# Changes to an antibody Fv against a bacterial anti-sigma factor antagonist

Target, the anti-sigma factor antagonist: MFSMQLEPHGVVRLTGRLDASEADRAIDGLDAITGPVTLDCSNLEYISSAGLSVMLVTHRRLRAAGHALRLTNLQPRVRNVFTYAGLHRVLQIE

Starting Fv: VH: EVKLHQSGAELVNPGASVKISCKAPGYDFAVQPVEWVKQRPGHGLEWIGEILPLIDYKNYNEKFKDKATFTADTSSNTAYMQLSSLTSDDSAVYYCAKDSFLYWGQGTTVTVSS VL: DIELTQSPSSMYASLGERVTITCKASQDVGGFLNWFQQKPGKSPKTLIYHADDLKDGVPSRFSGSGSGQDYSLIISSLEFEDMGIYYCLQNKSTPLTFGGGTKLELK

Folding the sequences together gives this model.
Amino acid sequence: MFSMQLEPHGVVRLTGRLDASEADRAIDGLDAITGPVTLDCSNLEYISSAGLSVMLVTHRRLRAAGHALRLTNLQPRVRNVFTYAGLHRVLQIE
Amino acid sequence: EVKLHQSGAELVNPGASVKISCKAPGYDFAVQPVEWVKQRPGHGLEWIGEILPLIDYKNYNEKFKDKATFTADTSSNTAYMQLSSLTSDDSAVYYCAKDSFLYWGQGTTVTVSS
Amino acid sequence: DIELTQSPSSMYASLGERVTITCKASQDVGGFLNWFQQKPGKSPKTLIYHADDLKDGVPSRFSGSGSGQDYSLIISSLEFEDMGIYYCLQNKSTPLTFGGGTKLELK
């Protein structure tokens, strides 16, 4: 189960489990946002390699347009998925 | 158990090029950087750079930007490093690593002859 | 570039001894510091990641500590198989950098 909620000031709240079954929908939802994006990951409970792909392709798209992708409030277990993969040096994680 | 497998030892002439392969068993290949490291006899470890295959992100240590070229083939889960214009200073063991260096390849020895 | 300084560069220790190896970073690395062991003719083997997390399968006599710029690898009771060279690595920011190594020899 996975959902995305657009909030004020370019914030998108992620909730639930971002896996391969949700990845295409997540990309499509993020593609609708052409400016800087801040992901509030406080309710993101799980991310798979397909979920990492969502973050990376969105990062590349936004960077090409001169905009940042920021990930905030990652829970420790999910944060470890990013840091073990070495993505803390690629993505802006706060 | 994840293991990285590198191509075999190379004995090459000065001025030549060599291409080292690093095959990773393939669940997360495209979304994790592959790291490349040099170790000369009696020297420490030097980071050459990294490639993140999914987005073709490459980051080279400035010291190696004119020496090394990274590529990757996601269909075979294999990363490559080409070393060009080889000199005796390039004689070393070269490692690939993955998952923030949790997993290392077995190493590839390159020897540049006279 | 973040420089890592390991101390000592070499040491002798006896079986059963507590061994401490230090790594000082030139800048705050925020706990993004790994420890590796390398035996002659072998690839590096990761012991500790994120300053104090023990990699699965590594004996519990190994531990890591530290924060900011100052980090330590501790072997609580030295065993014969622990001989080799120990390196630290920062993976906070590129270029990634290694310490100069600490050679641990049996007394």

The site comprised two largely helical stretches of the target, Ser49 to Arg63 and Thr83 to Val90. At the start, heavy-chain Val31, Leu52, Leu54 and Ile55 gathered around target Leu56, and heavy-chain Glu35 and Glu50 formed salt bridges with target Arg89. Heavy-chain Ser100 hydrogen-bonded to the backbone of the second stretch, which the light chain also contacted.

All structures and effects on binding described here were predicted by computation, and none was measured. Numbering runs sequentially along each chain and follows no antibody scheme. Each trial was built on, and compared with, the best design so far, called the reference.

Trial 1. Heavy-chain Pro33Ile strengthened the modelled interaction. In CDR-H1, the proline had rested against target Leu87, whereas isoleucine lay against target Gly86 and formed a backbone-to-backbone hydrogen bond with target Ala85. Proline has no amide hydrogen to donate, so freeing that backbone group probably helped. Backbone hydrogen bonds also appeared from heavy-chain Leu54 to target Arg60 and from light-chain Asn91 to target Arg89, while heavy-chain Ser100 lost its bond to target Gly86. This design became the reference.

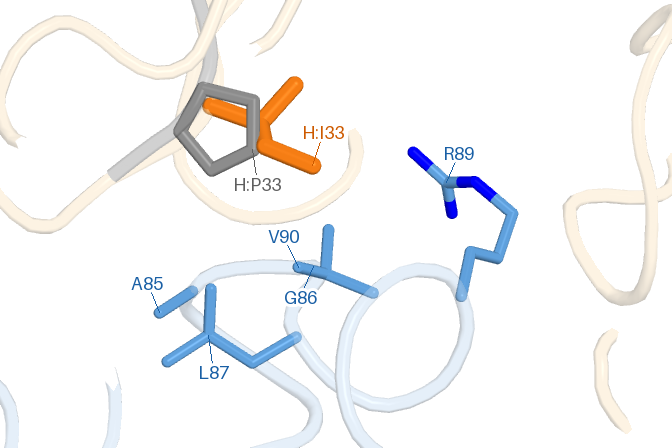
Heavy-chain Pro33Ile near target Ala85, Gly86 and Leu87, with the old side chain gray, the new one orange and target residues blue. These views use one predicted model apiece and draw its polar contacts as dashes; a bond that most other predictions lack is treated as absent in the text.

Trial 2. With heavy-chain Leu52Phe/Ser100Gln, computed binding fell sharply. The leucine had contacted target Leu56, Leu87 and Val90, and the serine had bonded to the backbone of target Thr83 and Tyr84. The variant could not be placed reliably on the target, so its contacts were unknown. Either larger side chain may have crowded a close-fitting position, and neither was kept.

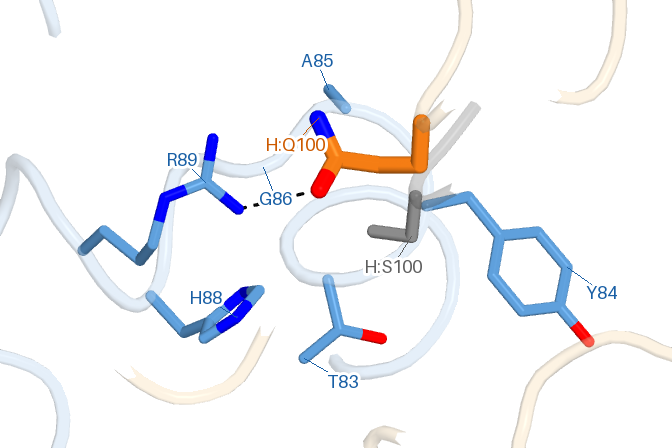
Heavy-chain Ser100Gln with target Thr83, Tyr84, Ala85 and Gly86.

Trial 3. Heavy-chain Val31Glu/Tyr57Met with light-chain Lys92Gln weakened the modelled interaction. Glutamate retained the valine's contacts and added a hydrogen bond to target Ser53, but placing a charge beside target Leu52 and Leu56 may have cost more than that bond returned. Methionine kept the tyrosine's contact with target Val90, and glutamine stayed peripheral. Heavy-chain Leu54 also lost its bond to target Arg60. The effects could not be separated, and the set was dropped.

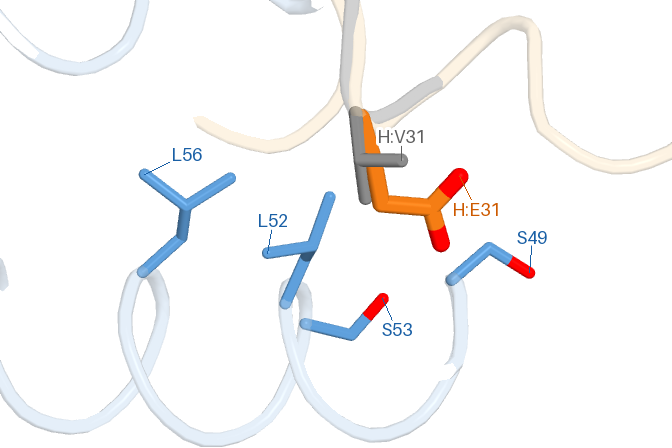
Heavy-chain Val31Glu with target Ser49, Leu52, Ser53 and Leu56.

Trial 4. Heavy-chain Asp99Lys with light-chain Asn91Tyr raised computed binding. In CDR-L3, tyrosine preserved the backbone hydrogen bonds to target His88 and Arg89 and added packing against the histidine. In CDR-H3, lysine only grazed target Tyr84, as aspartate had. The added packing was the visible difference, but the altered charge or the removal of asparagine could equally have mattered. Both changes were carried forward.

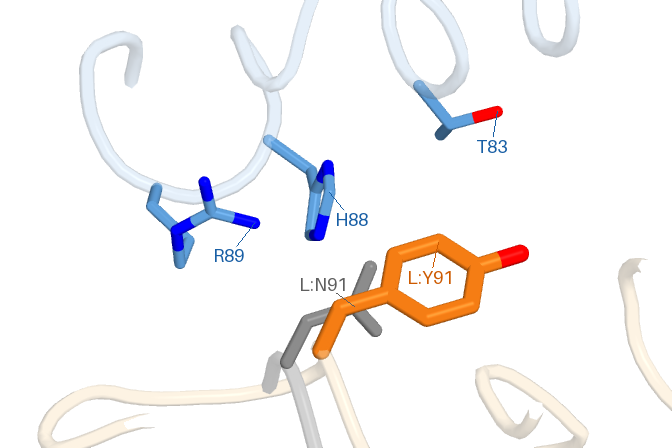
Light-chain Asn91Tyr with target Thr83, His88 and Arg89.

Trial 5. Heavy-chain Leu54Ser with light-chain Tyr49Ala/Tyr91Phe left computed binding about level. Serine gave up the leucine's packing on target Ser53 and Leu56, while phenylalanine reproduced the tyrosine's contacts. Alanine still touched target Tyr84, and light-chain His50 and Asp53 gained hydrogen bonds to target Thr83 and Tyr84, respectively, perhaps offsetting the lost packing. The reference stood.

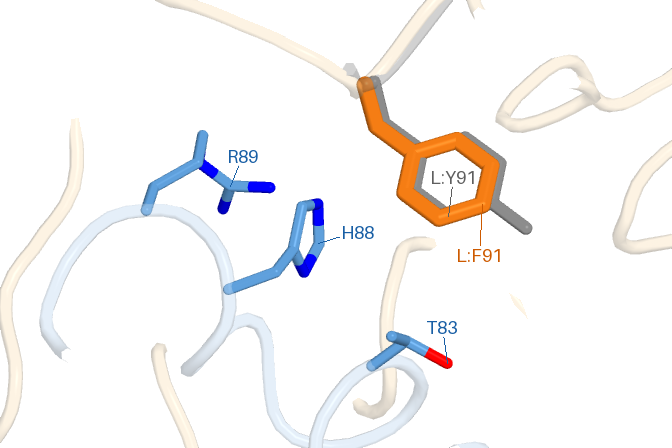
Light-chain Tyr91Phe with target Thr83, His88 and Arg89.

Trial 6. After heavy-chain Gln32Glu/Tyr57Glu and light-chain Lys92Leu, the modelled interaction grew stronger. Heavy-chain position 57, in CDR-H2, exchanged packing on target Val90 for a salt bridge with target Arg63. Heavy-chain Glu32 remained against target Ala85, and light-chain Leu92 stayed at the margin. The new charge pair was a plausible cause, though it was not isolated, and each change made the Fv more negative near an arginine-rich site. All three entered the reference, in which heavy-chain Leu54 no longer bonded to target Arg60.

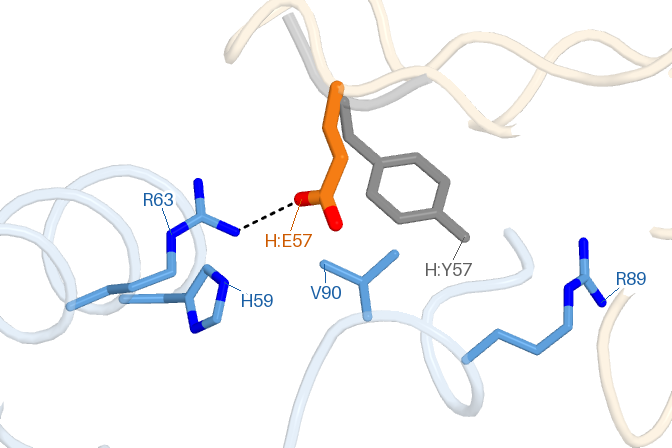
Heavy-chain Tyr57Glu with target His59, Arg63 and Val90.

Trial 7. Heavy-chain Ile55Leu with light-chain Leu92Tyr made no clear difference to computed binding. Leucine lay against target Leu56 and Arg60 just as isoleucine had, and the tyrosine, despite its size, still only brushed target His88 and Arg89. Neither change was adopted.

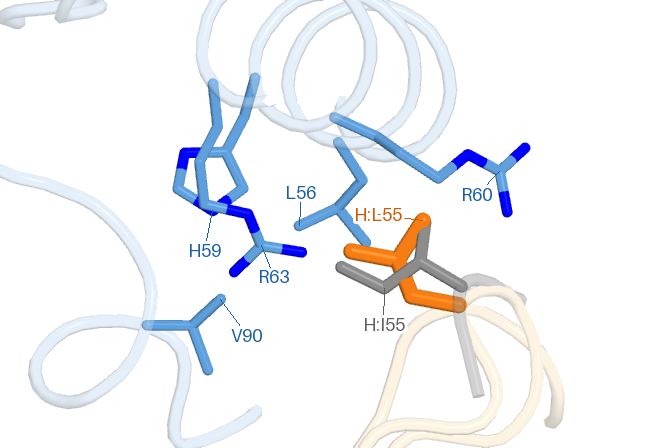
Heavy-chain Ile55Leu with target Leu56, His59 and Arg60.

Trial 8. Heavy-chain Glu32Gly/Leu54Ile/Ser100Arg made the modelled interaction much weaker. Arginine lay against target Thr83 and Tyr84 but lost the serine's hydrogen bonds to their backbone. Glycine kept little contact with target Ala85, while isoleucine packed as leucine had. Together with trial 2, this suggested that heavy-chain position 100 needed a small hydrogen-bonding residue, although it was not changed alone in either case. The changes were discarded.

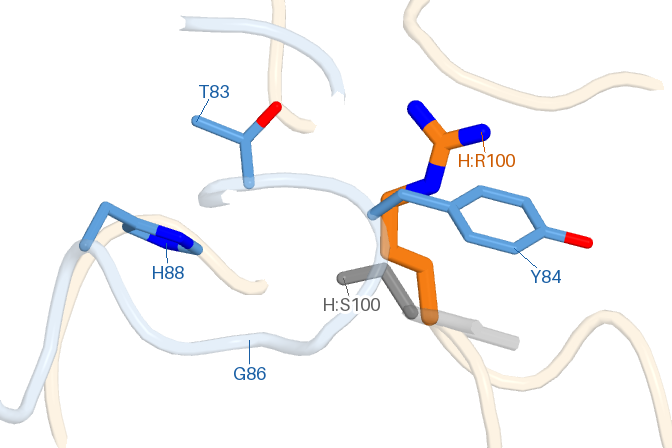
Heavy-chain Ser100Arg with target Thr83, Tyr84, Gly86 and His88.

Trial 9. With heavy-chain Asp28Lys and light-chain Leu96Glu, computed binding went down. Glutamate kept the leucine's contact with target Arg89 and added a salt bridge to it. That arginine was already paired with heavy-chain Glu35 and Glu50, so another carboxylate may have brought mainly repulsion and a cost in shedding water. The lysine, like the aspartate, hardly reached target Ser49. Elsewhere, heavy-chain Glu57 gained a hydrogen bond to target His59, and heavy-chain Ser100 lost its packing on target Tyr84. The reference was retained.

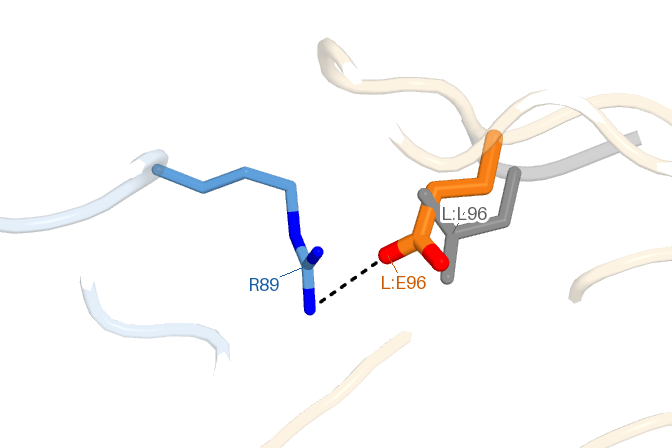
Light-chain Leu96Glu with target Arg89.

Trial 10. Light-chain Tyr49Gly/Thr94Ile left the modelled interaction essentially unchanged. Glycine removed the framework tyrosine's contact with target Tyr84, but light-chain Asp53 gained a hydrogen bond to that residue, as in trial 5, and may have compensated. Isoleucine, like threonine, only skirted target Arg89. The pair was not kept.

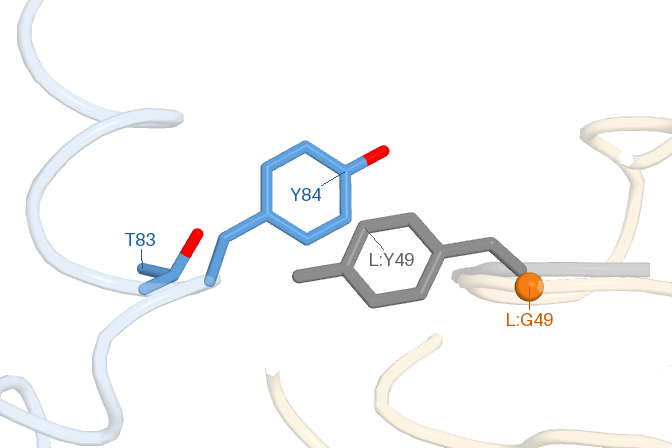
Light-chain Tyr49Gly with target Thr83 and Tyr84.

Trial 11. With light-chain Ser93Lys, computed binding held steady. Both side chains made only glancing contact with target Arg89, so the added charge probably lay too far out to matter. Serine remained in the reference.

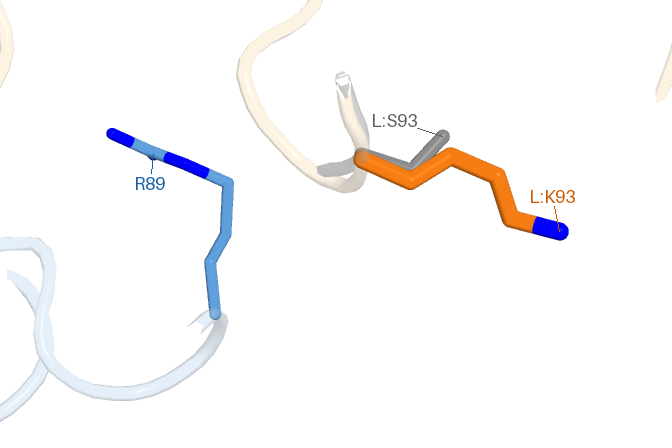
Light-chain Ser93Lys with target Arg89.

Trial 12. Heavy-chain Leu102Asp with light-chain Tyr91Gly/Thr94Ser had little net effect on the modelled interaction. Aspartate packed against and hydrogen-bonded to target Tyr84, which leucine had scarcely reached, and heavy-chain Lys99 and light-chain Tyr49 also gained contacts there. Glycine lost the ring's packing on target His88 but kept the backbone bonds, while serine stayed marginal. Either gains and losses cancelled or none mattered much. The reference stood.

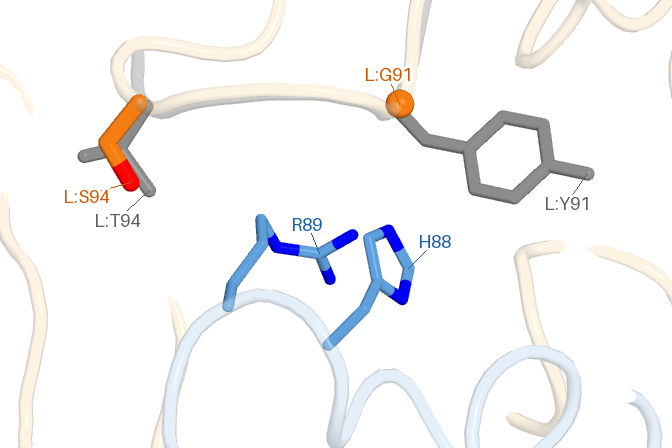
Light-chain Tyr91Gly/Thr94Ser with target His88 and Arg89.

Trial 13. Heavy-chain Leu52Gly/Leu102Ile with light-chain Leu92Phe lowered computed binding. Glycine withdrew from the hydrophobic patch of target Leu56, Leu87 and Val90, whereas the other changes affected only fringe positions. Heavy-chain Ile33 and Glu57 picked up contacts with target Leu87 and Val90, respectively, but apparently did not replace the missing leucine, the likeliest source of the loss. The set was dropped.

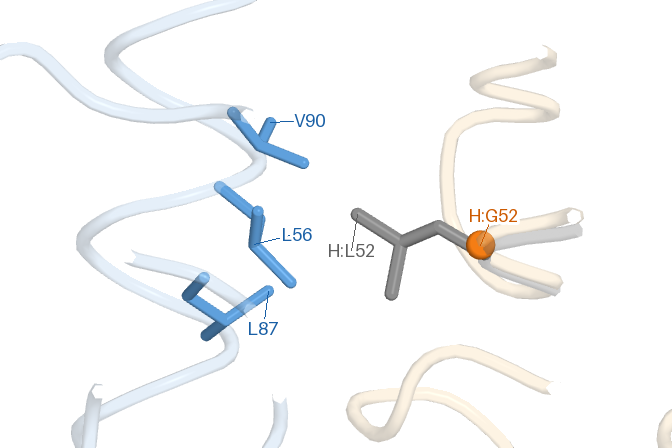
Heavy-chain Leu52Gly with target Leu56, Leu87 and Val90.

Trial 14. Heavy-chain Ile55Leu with light-chain Val29Ile/Tyr91Gly gave about the same computed binding. Leucine preserved the packing on target Leu56 and Arg60, and light-chain position 29 had no stable target contact before or after. Glycine again kept the backbone bonds and lost the packing on target His88, this time without new contacts elsewhere. The ring therefore seemed dispensable and unlikely to explain trial 4 by itself. Nothing was carried forward.

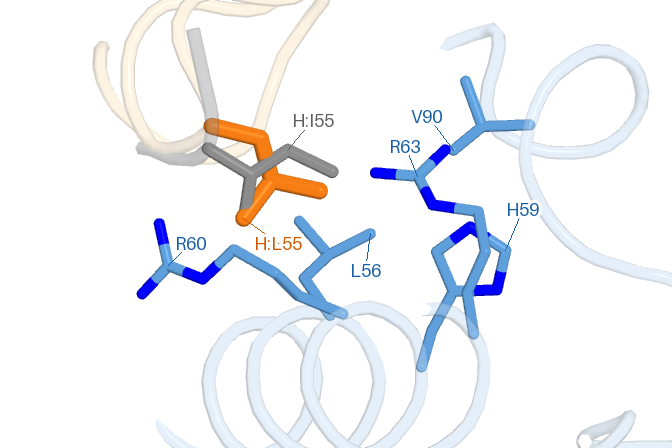
Heavy-chain Ile55Leu beside target Leu56, Arg60 and Arg63.

Trial 15. Heavy-chain Ile55Leu alone left the modelled interaction about as strong as before. Both isomers rested on target Leu56 and Arg60, in agreement with trials 7 and 14, so side-chain branching appeared unimportant here. Isoleucine was retained.

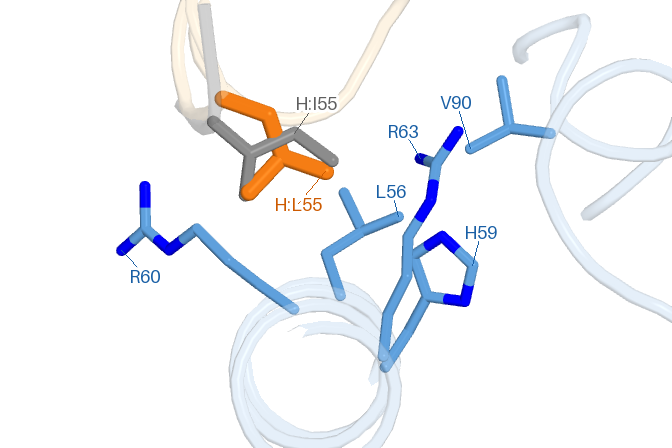
Heavy-chain Ile55Leu among target Leu56, His59, Arg60, Arg63 and Val90.

The best design overall came from trial 6 and carried heavy-chain Gln32Glu/Pro33Ile/Tyr57Glu/Asp99Lys and light-chain Asn91Tyr/Lys92Leu. Its computed binding was far stronger than that of the starting Fv, and its interface was predicted with confidence.

Final Fv: VH: EVKLHQSGAELVNPGASVKISCKAPGYDFAVEIVEWVKQRPGHGLEWIGEILPLIDEKNYNEKFKDKATFTADTSSNTAYMQLSSLTSDDSAVYYCAKKSFLYWGQGTTVTVSS VL: DIELTQSPSSMYASLGERVTITCKASQDVGGFLNWFQQKPGKSPKTLIYHADDLKDGVPSRFSGSGSGQDYSLIISSLEFEDMGIYYCLQYLSTPLTFGGGTKLELK

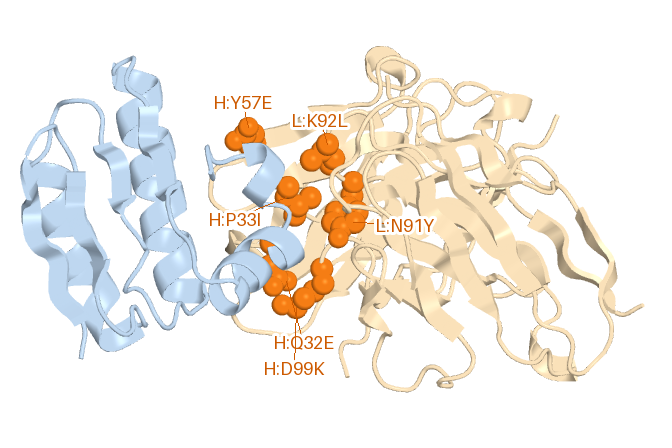
The final complex, with the target pale blue, the Fv pale orange and side chains that differ from the start as orange spheres.

The predictions favored a binder that hydrogen-bonded closely to the target backbone from Thr83 to Ala85. This meant a small, polar serine at heavy-chain position 100 and isoleucine in place of proline at heavy-chain position 33, the only gain traced to a single change. They also favored aliphatic side chains at heavy-chain positions 31, 52 and 55 around target Leu56, and a glutamate at heavy-chain position 57 facing target Arg63. Heavy-chain Glu35 and Glu50 paired with target Arg89 but were never varied. Light-chain position 91 appeared to act mainly through its backbone, and light-chain positions 49 and 92 to 94 tolerated varied side chains. Judging from combined changes, the predictions disfavored long side chains at heavy-chain position 100, glycine and possibly phenylalanine at heavy-chain position 52, an acid at heavy-chain position 31, and a further acid beside target Arg89 at light-chain position 96.